Fitting an antibody to a charged patch on a MarR regulator

Arginine, lysine and glutamate pose a double problem for a binder, because each carries a charge at the end of a greasy stalk. A partner can pair with the charge, lie along the stalk, or attempt both. This site, on a MarR family EPS-associated transcriptional regulator from Pseudomonadota, mixed all three with methionine and leucine on a largely helical surface.

The target sequence: MQDDIQFQVLRRLHETPDLSQRMLAKELGISLGSINYCFQALMEKGWLKVQNFSQSGHKLGYVYLLTPSGAAEKSKLTARFLKRKIKEYEALREEIDQLKEEVAPSQSSESAMKSSL

The starting antibody Fv: VH: QVQLVQSGAEVKKPGASVKVSCKAFGYTFTSSIIHWVRQAPGQGLEWVGWISPFRGNTNYAQKFQGRVTMTRDTSISTAYMELSRLRSDDTAVYYCARNSHRDEGLDIWGQGTMVTVSS VL: DIQMTQSPSSVSASVGDRVTIACRASESISNELNWYQQRPGKAPQLLIYAASNLQSGVPSRFSGSGSGTDFTLTINSLQPEDFATYYCQQDESTRDTFGGGTKLEIK

Predicted complex (target, then binder):
């Protein structure tokens, strides 16, 4: 989902502002072009800004900083992402519980299932 | 200090599998890419693939597609490379190496793991 | 995949010499070219990244240049510890490749 990608980009840059776009694309398992597009979209929304810096050697470095609006948006997305993950966890737990009931006639199987959680 | 420490030498028969480990120290394991590079005796360096420990996604050299699997365990900061259906020409030293989050080359290398495949 | 061709495959030189090693990519890799030194029995060590940037702790007698498809590593005033094998590596594409290596031997 696009919200998931935007959240992960904002989160990772908050943690590591000098993370290269190419490394971020590898981390997220998406194309460099998609990362470039996402960065442009976040900067157009005013959530992300670029700040140049020089490192030793020839390569010009960049950091990507969350603006105050970007930090607020990251917080909102964090809450939404957490809510969605809790729902997924509860759905999975419910499915596991149902499967445990289906094996209830076999007491030893039920015991092994419960201990693996 | 930043380092990568690999598992010990292995001797295998053709057709078997081998799994080499690479434990990271002194840096945030999930913020870098781990590459696997091998070197057959008297030969050059050959790239096998990389894994991002962040999500566990991978990219393999075309030559190794279908035979190599790279995994990681973030709780112990360890990357793994498993090579299956081993052949005698898989005999090599296998290195893990880190590409940092700044994308500035393979700046830290493990000590290498000799894998010998002989009948 | 991008092919990396190194030349020469070996070179004999004396302490104090200048040595130049070439690396050619089969298609443009911009400046995404790294150089490594490997001494016998040791793991490779990064010398230069992004074509021309010296890794921390690498002596200034090492330099790299080039962009696009043609790259060079130059060692000015060769020292005894420089006798090793040198590899180039492209990291522009999602699949990296190494050159075949250049063995630098003492004359």
């Amino acid at each position: 989902m696009q919200d998931d990608i935007q959240f992960q980009v904002l989160r990772r840059l908050h943690e590591t502002p000098d993370l290269s776009q190419r490394m971020l694309a590898k981390e997220l398992g998406i194309s460099l072009g998609s990362i470039n597009y996402c960065f442009q979209a976040l900067m157009e929304k005013g959530w992300l800004k670029v700040q140049n810096f020089s490192q030793s050697g020839h390569k010009l470095g960049y950091v990507y900083l969350l603006t105050p609006s970007g930090a607020a948006e990251k917080s909102k997305l964090t809450a939404r992402f957490l809510k969605r993950k809790i729902k997924e966890y509860e759905a999975l737990r419910e499915e596991i519980d149902q499967l445990k009931e289906e094996v209830a006639p076999s007491q030893s199987s039920e015991s092994a299932m419960k201990s693996s959680l | 200090q930043v380092q990568l420490v690999q598992s010990g030498a292995e001797v295998k028969k053709p057709g078997a599998s081998v799994k080499v480990s690479c434990k990271a120290f002194g840096y945030t394991f999930t913020s870098s890419i781990i590459h696997w590079v091998r070197q057959a005796p008297g030969q050059g360096l050959e790239w096998v693939g990389w894994i991002s420990p962040f999500r566990g996604n991978t990219n393999y050299a075309q030559k190794f597609q279908g035979r190599v699997t790279m995994t990681r365990d973030t709780s112990i900061s360890t990357a793994y490379m498993e090579l299956s259906r081993l052949r005698s020409d898989d005999t090599a030293v296998y290195y893990c190496a880190r590409n940092s989050h700044r994308d500035e080359g393979l700046d830290i290398w493990g000590q290498g793991t000799m894998v010998t495949v002989s009948s | 995949d991008i092919q990396m061709t190194q030349s020469p495959s070996s070179v004999s030189a004396s302490v104090g010499d200048r040595v130049t090693i070439a690396c050619r990519a089969s298609e443009s890799i911009s400046n995404e070219l790294n150089w490594y030194q490997q001494r016998p029995g040791k793991a490779p060590q990064l010398l230069i990244y992004a074509a021309s940037n010296l890794q921390s702790g690498v002596p200034s007698r090492f330099s790299g240049s080039g962009s696009g498809t043609d790259f060079t590593l130059t060692i000015n005033s060769l020292q005894p510890e420089d006798f090793a094998t040198y590899y180039c590596q492209q990291d522009e594409s999602t699949r990296d490749t190494f050159g075949g290596g250049t063995k630098l031997e003492i004359k």

Residues were numbered sequentially along each chain, with no antibody numbering scheme. All complexes were computer models, so the binding outcomes were predicted rather than measured. Each design was built on, and compared with, the best so far, called the working design.

The first design combined heavy-chain I33V with light-chain E32Y, and its predicted interface was better than the starting one. In CDR-H1, the smaller Val33 still rested against the target's Met23 and Lys26. In CDR-L1, Tyr32 replaced a salt bridge to the target's Arg22 with packing, a plausible role for a ring beside a flat guanidinium group. Heavy-chain Asp103 also gained packing on Arg22, while heavy-chain Asn99 left Met23. Neither substitution could be credited alone, and both were carried forward.

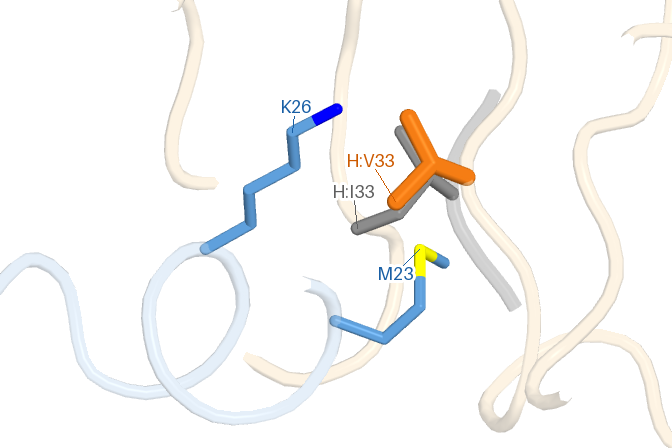
Heavy-chain I33V beside the target's Met23 and Lys26, with the old side chain gray, the new one orange and target residues blue. Here and below, any dashes link polar atoms that lie close in one sampled model; the description keeps to bonds found in a majority of the models.

Heavy-chain V33Y with heavy-chain F54Y was predicted to reduce affinity sharply. Val33 had lain against the target's Met23 and Lys26, and Phe54, in CDR-H2, against its Arg12 and Glu27. The new design could not be placed reliably on the target. Crowding by the much larger Tyr33 was one possibility, but the added hydroxyl at position 54 could also have contributed.

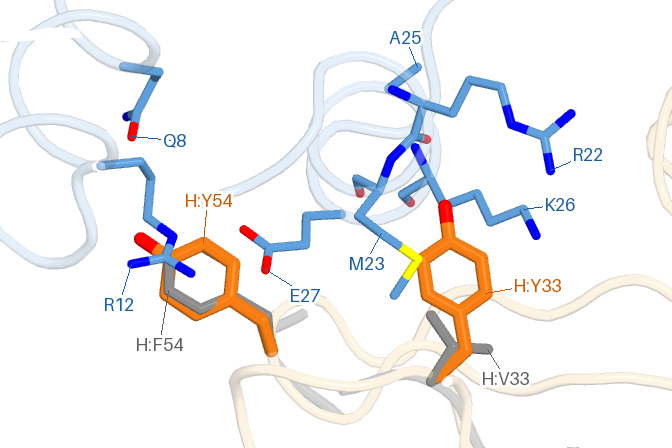
Heavy-chain V33Y and F54Y laid onto the earlier pose, near target residues including Arg12, Met23, Lys26 and Glu27.

Versus the working design, light-chain T94V was expected to be a far weaker binder. The substitution exchanged a hydroxyl for a methyl in CDR-L3. Thr94 had made no consistent contact with the target, and the valine version yielded no trustworthy complex, so the contacts did not explain the loss.

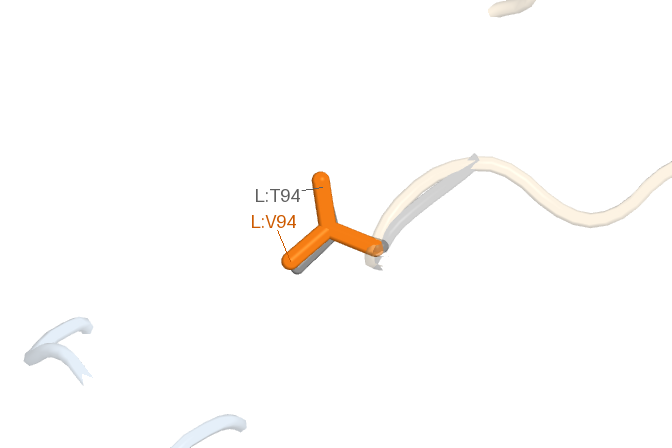
Light-chain T94V laid onto the earlier pose, with no target residue close enough to draw.

With heavy-chain S32N in place, the target was predicted to be engaged less well. Ser32 in CDR-H1 had grazed the target's Met23, whereas Asn32 grazed its Arg12. Backbone hydrogen bonds appeared from heavy-chain Ser31 to Arg12 and from light-chain Glu92 to the target's Arg22, and heavy-chain Asn99 returned to Met23. Heavy-chain Val33, however, lost the target's Lys26. These changes offered no clear explanation, and the added hydrogen bonds did not amount to a better design.

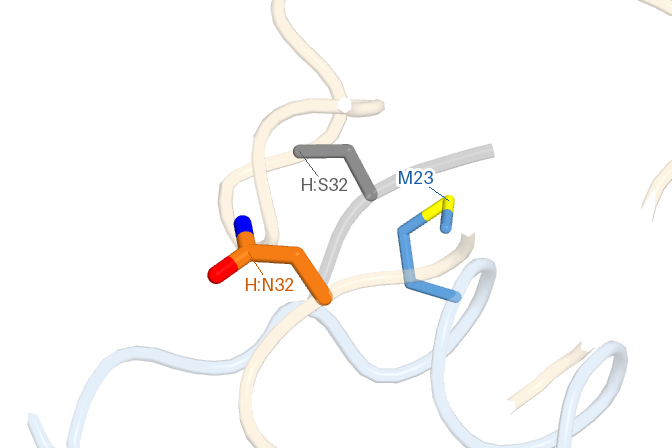
Heavy-chain S32N beside the target's Met23.

For heavy-chain H101N, the predicted consequence was much weaker binding. His101 in CDR-H3 had nestled against Thr16, Asp18 and Leu19 in a target loop, hydrogen bonding to Asp18 and pairing backbone to backbone with Ser20. The asparagine design had no dependable binding geometry. An amide can mimic some of histidine's hydrogen bonding, but it probably could not replace the ring's packing.

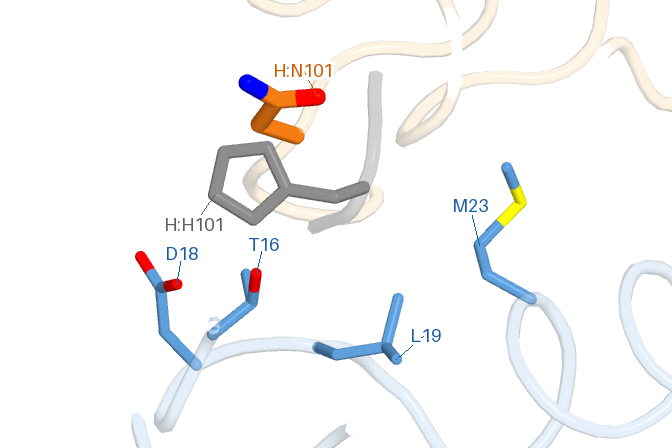
Heavy-chain H101N laid onto the earlier pose, with the target's Thr16, Asp18, Leu19 and Met23.

The modelled interface for heavy-chain H101Q was far worse than the working design's. Glutamine reaches farther than asparagine, yet no convincing arrangement replaced histidine's contacts with the target loop. This suggested that polarity and reach together were not enough.

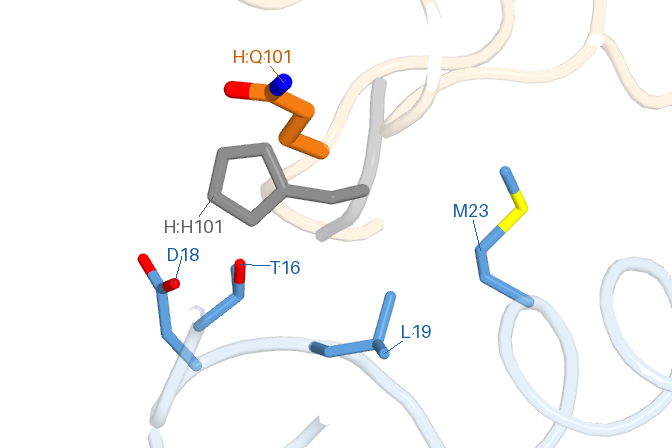
Heavy-chain H101Q overlaid on the earlier pose, near the target's Thr16, Asp18, Leu19 and Met23.

Light-chain Y32H was classed, by prediction, as strongly affinity-reducing. Tyr32 had leaned on the target's Arg22, and with histidine the antibody's placement became uncertain. A smaller ring that can take up positive charge may have been a poor neighbor for arginine.

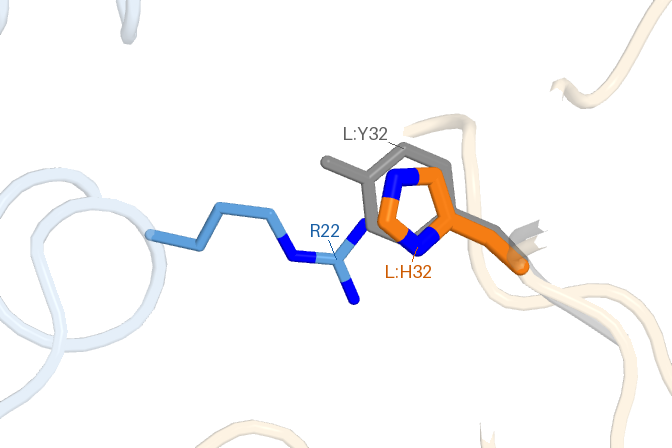
Light-chain Y32H laid onto the earlier pose, beside the target's Arg22.

Compared with the working design, heavy-chain H101T was computed to be a much weaker binder. Short, branched threonine offered a hydroxyl but little to span the target's Thr16, Asp18 and Leu19, and no reliable complex emerged. Three polar replacements had now fared alike, pointing to histidine's combination of a flat ring and hydrogen bonding.

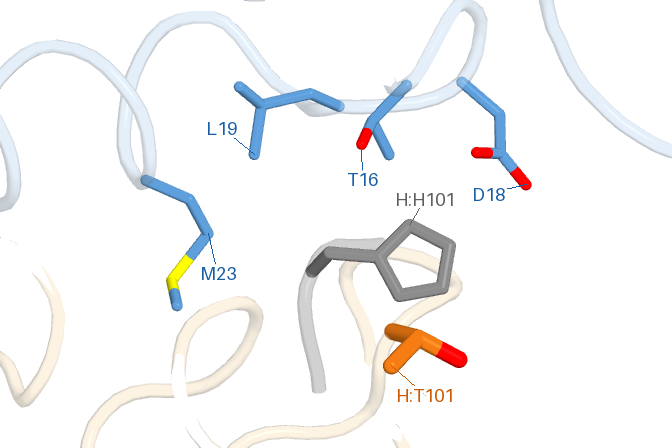
Heavy-chain H101T overlaid on the earlier pose, with the target's Thr16, Asp18, Leu19 and Met23.

With heavy-chain W50Y and F54R together, predicted engagement of the target was poorer. In CDR-H2, Tyr50 kept tryptophan's contact with the target's Lys26, although heavy-chain Val33 lost its own. Where Phe54 had packed against the target's Arg12 and Glu27, Arg54 formed salt bridges to Glu15 and Glu27 but lay against the like charge of Arg12. Repulsion and the cost of stripping water from charges may have outweighed the bridges, though the smaller ring at position 50 could not be excluded.

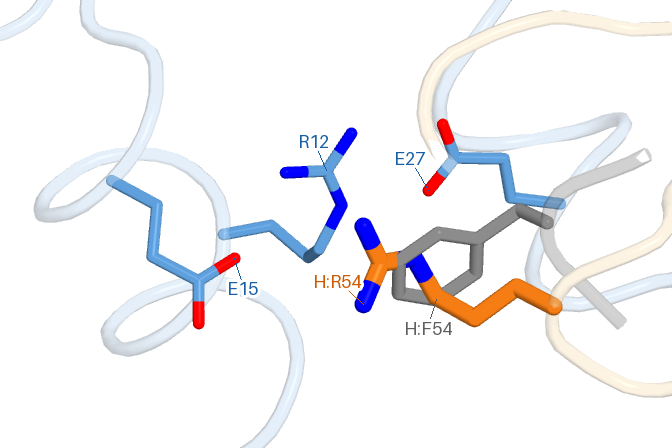
Heavy-chain F54R among the target's Arg12, Glu15 and Glu27.

Light-chain D91E made predicted binding much worse. Asp91 in CDR-L3 had held the target's Arg22 through both a salt bridge and a backbone hydrogen bond. Glutamate kept the charge and added just one methylene, yet gave no credible complex, suggesting that the acid's length mattered here.

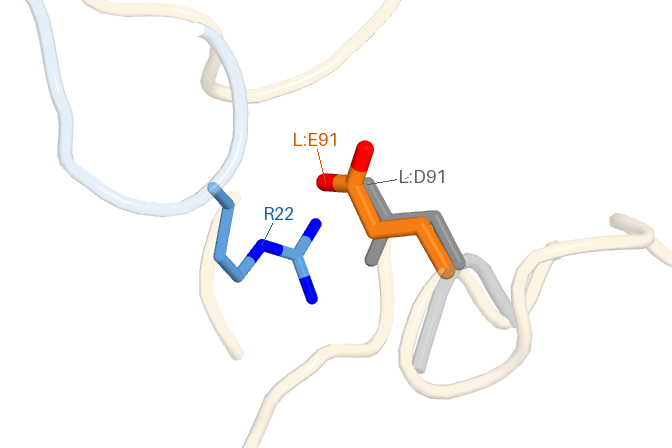
Light-chain D91E laid onto the earlier pose, beside the target's Arg22.

The predicted interface for heavy-chain R55F was far better than the working design's. Arg55 in CDR-H2 had packed only against the target's Leu28, while Phe55 reached Gln8, Arg12, Glu27 and Leu28. The ring probably suited a surface made of leucine and the stalks of polar residues, and it removed a positive charge near Arg12.

Other heavy-chain contacts shifted too. Thr30 gained a hydrogen bond to the target's Glu15, Ser31 gained a backbone hydrogen bond to its Arg12, and Val33 traded its Lys26 for Glu27. Phe54 let go of Glu27, and Asn57 lost its bond to the Lys26 backbone. R55F joined I33V and E32Y in the working design.

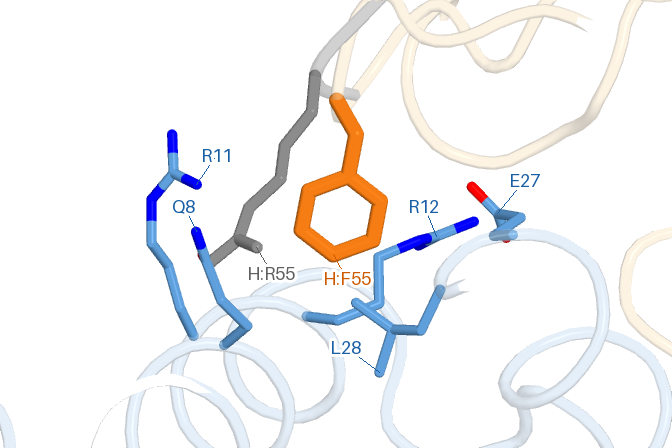
Heavy-chain R55F, with the old binder laid onto the new pose, near the target's Gln8, Arg11, Arg12, Glu27 and Leu28.

Heavy-chain S52K was predicted to lower affinity greatly. Ser52 in CDR-H2 had sat against the target's Glu27 and hydrogen bonded to it. Lysine offered a complementary charge, but the design could not be positioned with confidence. Its long side chain may not have fitted where serine made such a close contact.

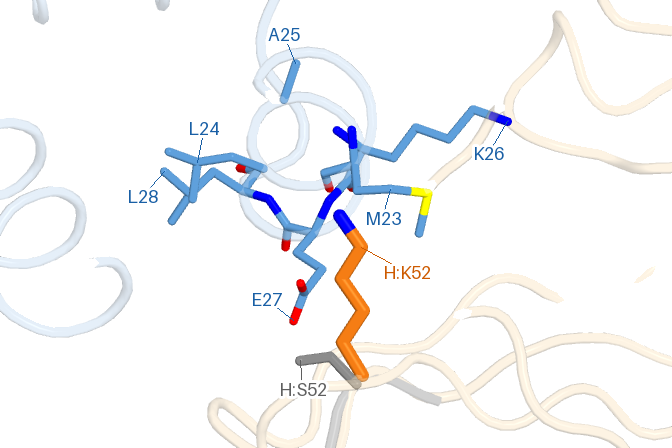
Heavy-chain S52K laid onto the earlier pose, beside target residues Met23 through Leu28.

Against the working design, heavy-chain N99A with D103T was predicted to bind about equally well. Both original CDR-H3 residues had touched the target's Met23, and Asp103 had formed a salt bridge to its Arg22. Neither replacement kept a lasting contact, and light-chain Asp91 also lost its bridge to Arg22. Heavy-chain Glu104 apparently compensated, packing against both target residues and pairing with Arg22. The substitutions were not kept.

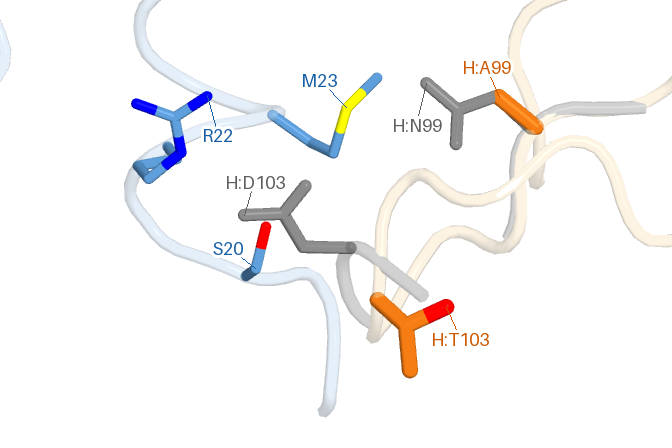
Heavy-chain N99A and D103T near the target's Ser20, Arg22 and Met23.

With heavy-chain N57P and E104R in place, the target was expected to be engaged about as well as before. Asn57 in CDR-H2 had hydrogen bonded to the backbone of the target's Glu27, which proline merely brushed. Position 104 in CDR-H3 had no regular target contact with either charge. The hydrogen bond seemed dispensable in this pairing, and the working design stayed unchanged.

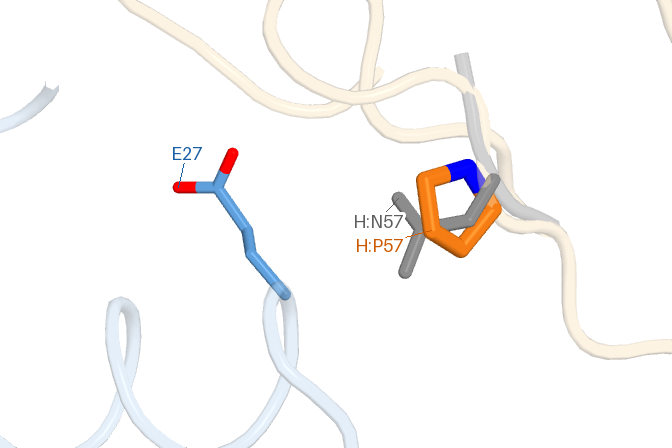
Heavy-chain N57P beside the target's Glu27.

For heavy-chain V33L with light-chain Y32D, predicted binding roughly held. Leu33 preserved valine's packing on the target's Met23 and Glu27, while Asp32 only skimmed Arg22, where tyrosine had packed. Light-chain Glu92 and Ser93 lost backbone hydrogen bonds to the target's Arg22 and Lys26, respectively. A ring at position 32 was therefore not essential in this setting, although the two substitutions might have offset each other. Neither was adopted.

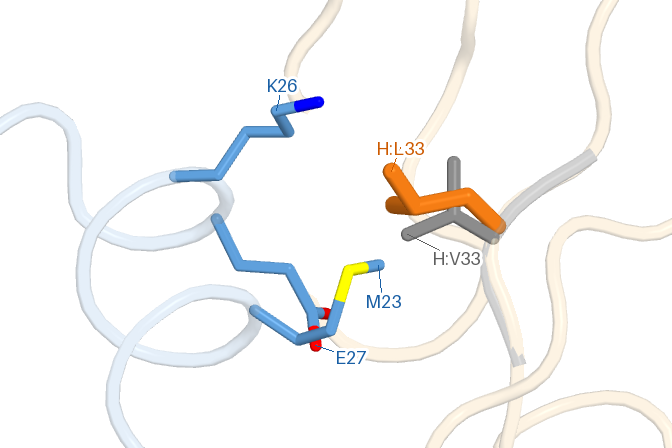
Heavy-chain V33L near the target's Met23, Lys26 and Glu27.

The best design overall carried heavy-chain I33V and R55F with light-chain E32Y. It was predicted to bind far better than the starting antibody, and its interface was modelled with confidence.

Its sequence: VH: QVQLVQSGAEVKKPGASVKVSCKAFGYTFTSSVIHWVRQAPGQGLEWVGWISPFFGNTNYAQKFQGRVTMTRDTSISTAYMELSRLRSDDTAVYYCARNSHRDEGLDIWGQGTMVTVSS VL: DIQMTQSPSSVSASVGDRVTIACRASESISNYLNWYQQRPGKAPQLLIYAASNLQSGVPSRFSGSGSGTDFTLTINSLQPEDFATYYCQQDESTRDTFGGGTKLEIK

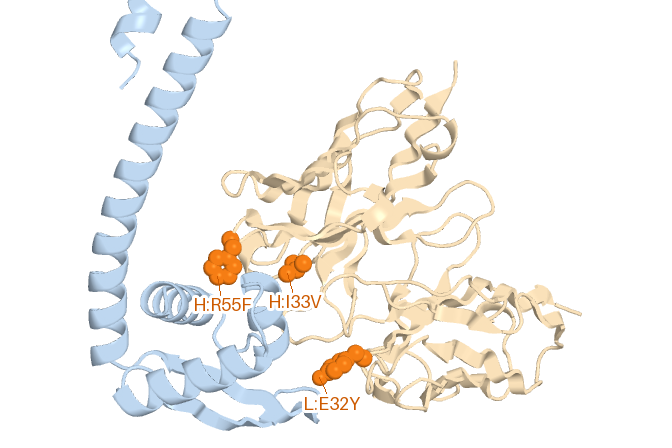
The whole final complex, with the target pale blue, the binder pale orange and side chains that differ from the start as orange spheres.

The predictions favored rings laid along this target's long side chains. The clearest case was heavy-chain Phe55 against the target's Gln8, Arg12, Glu27 and Leu28, accompanied by heavy-chain Phe54 on Arg11, Arg12 and Glu15, and heavy-chain Trp50 on Lys26. Elsewhere in the heavy chain, they favored histidine at 101 for the target's Asp18 loop, small hydrogen-bonding serine at 52 for its Glu27, and an aliphatic residue at 33 for its Met23. The target's Arg22 was well served by aspartate at light-chain 91, tyrosine at light-chain 32 and an acid in CDR-H3, at either 103 or 104.

The predictions argued against replacing heavy-chain His101 with amides or threonine, putting lysine at heavy-chain 52 or histidine at light-chain 32, and lengthening light-chain Asp91. Tyrosine at heavy-chain 33 and arginine at heavy-chain 54 were suspect, though each was tried only in a pair. Even heavy-chain Ser32 and light-chain Thr94, with little or no target contact, were better left alone.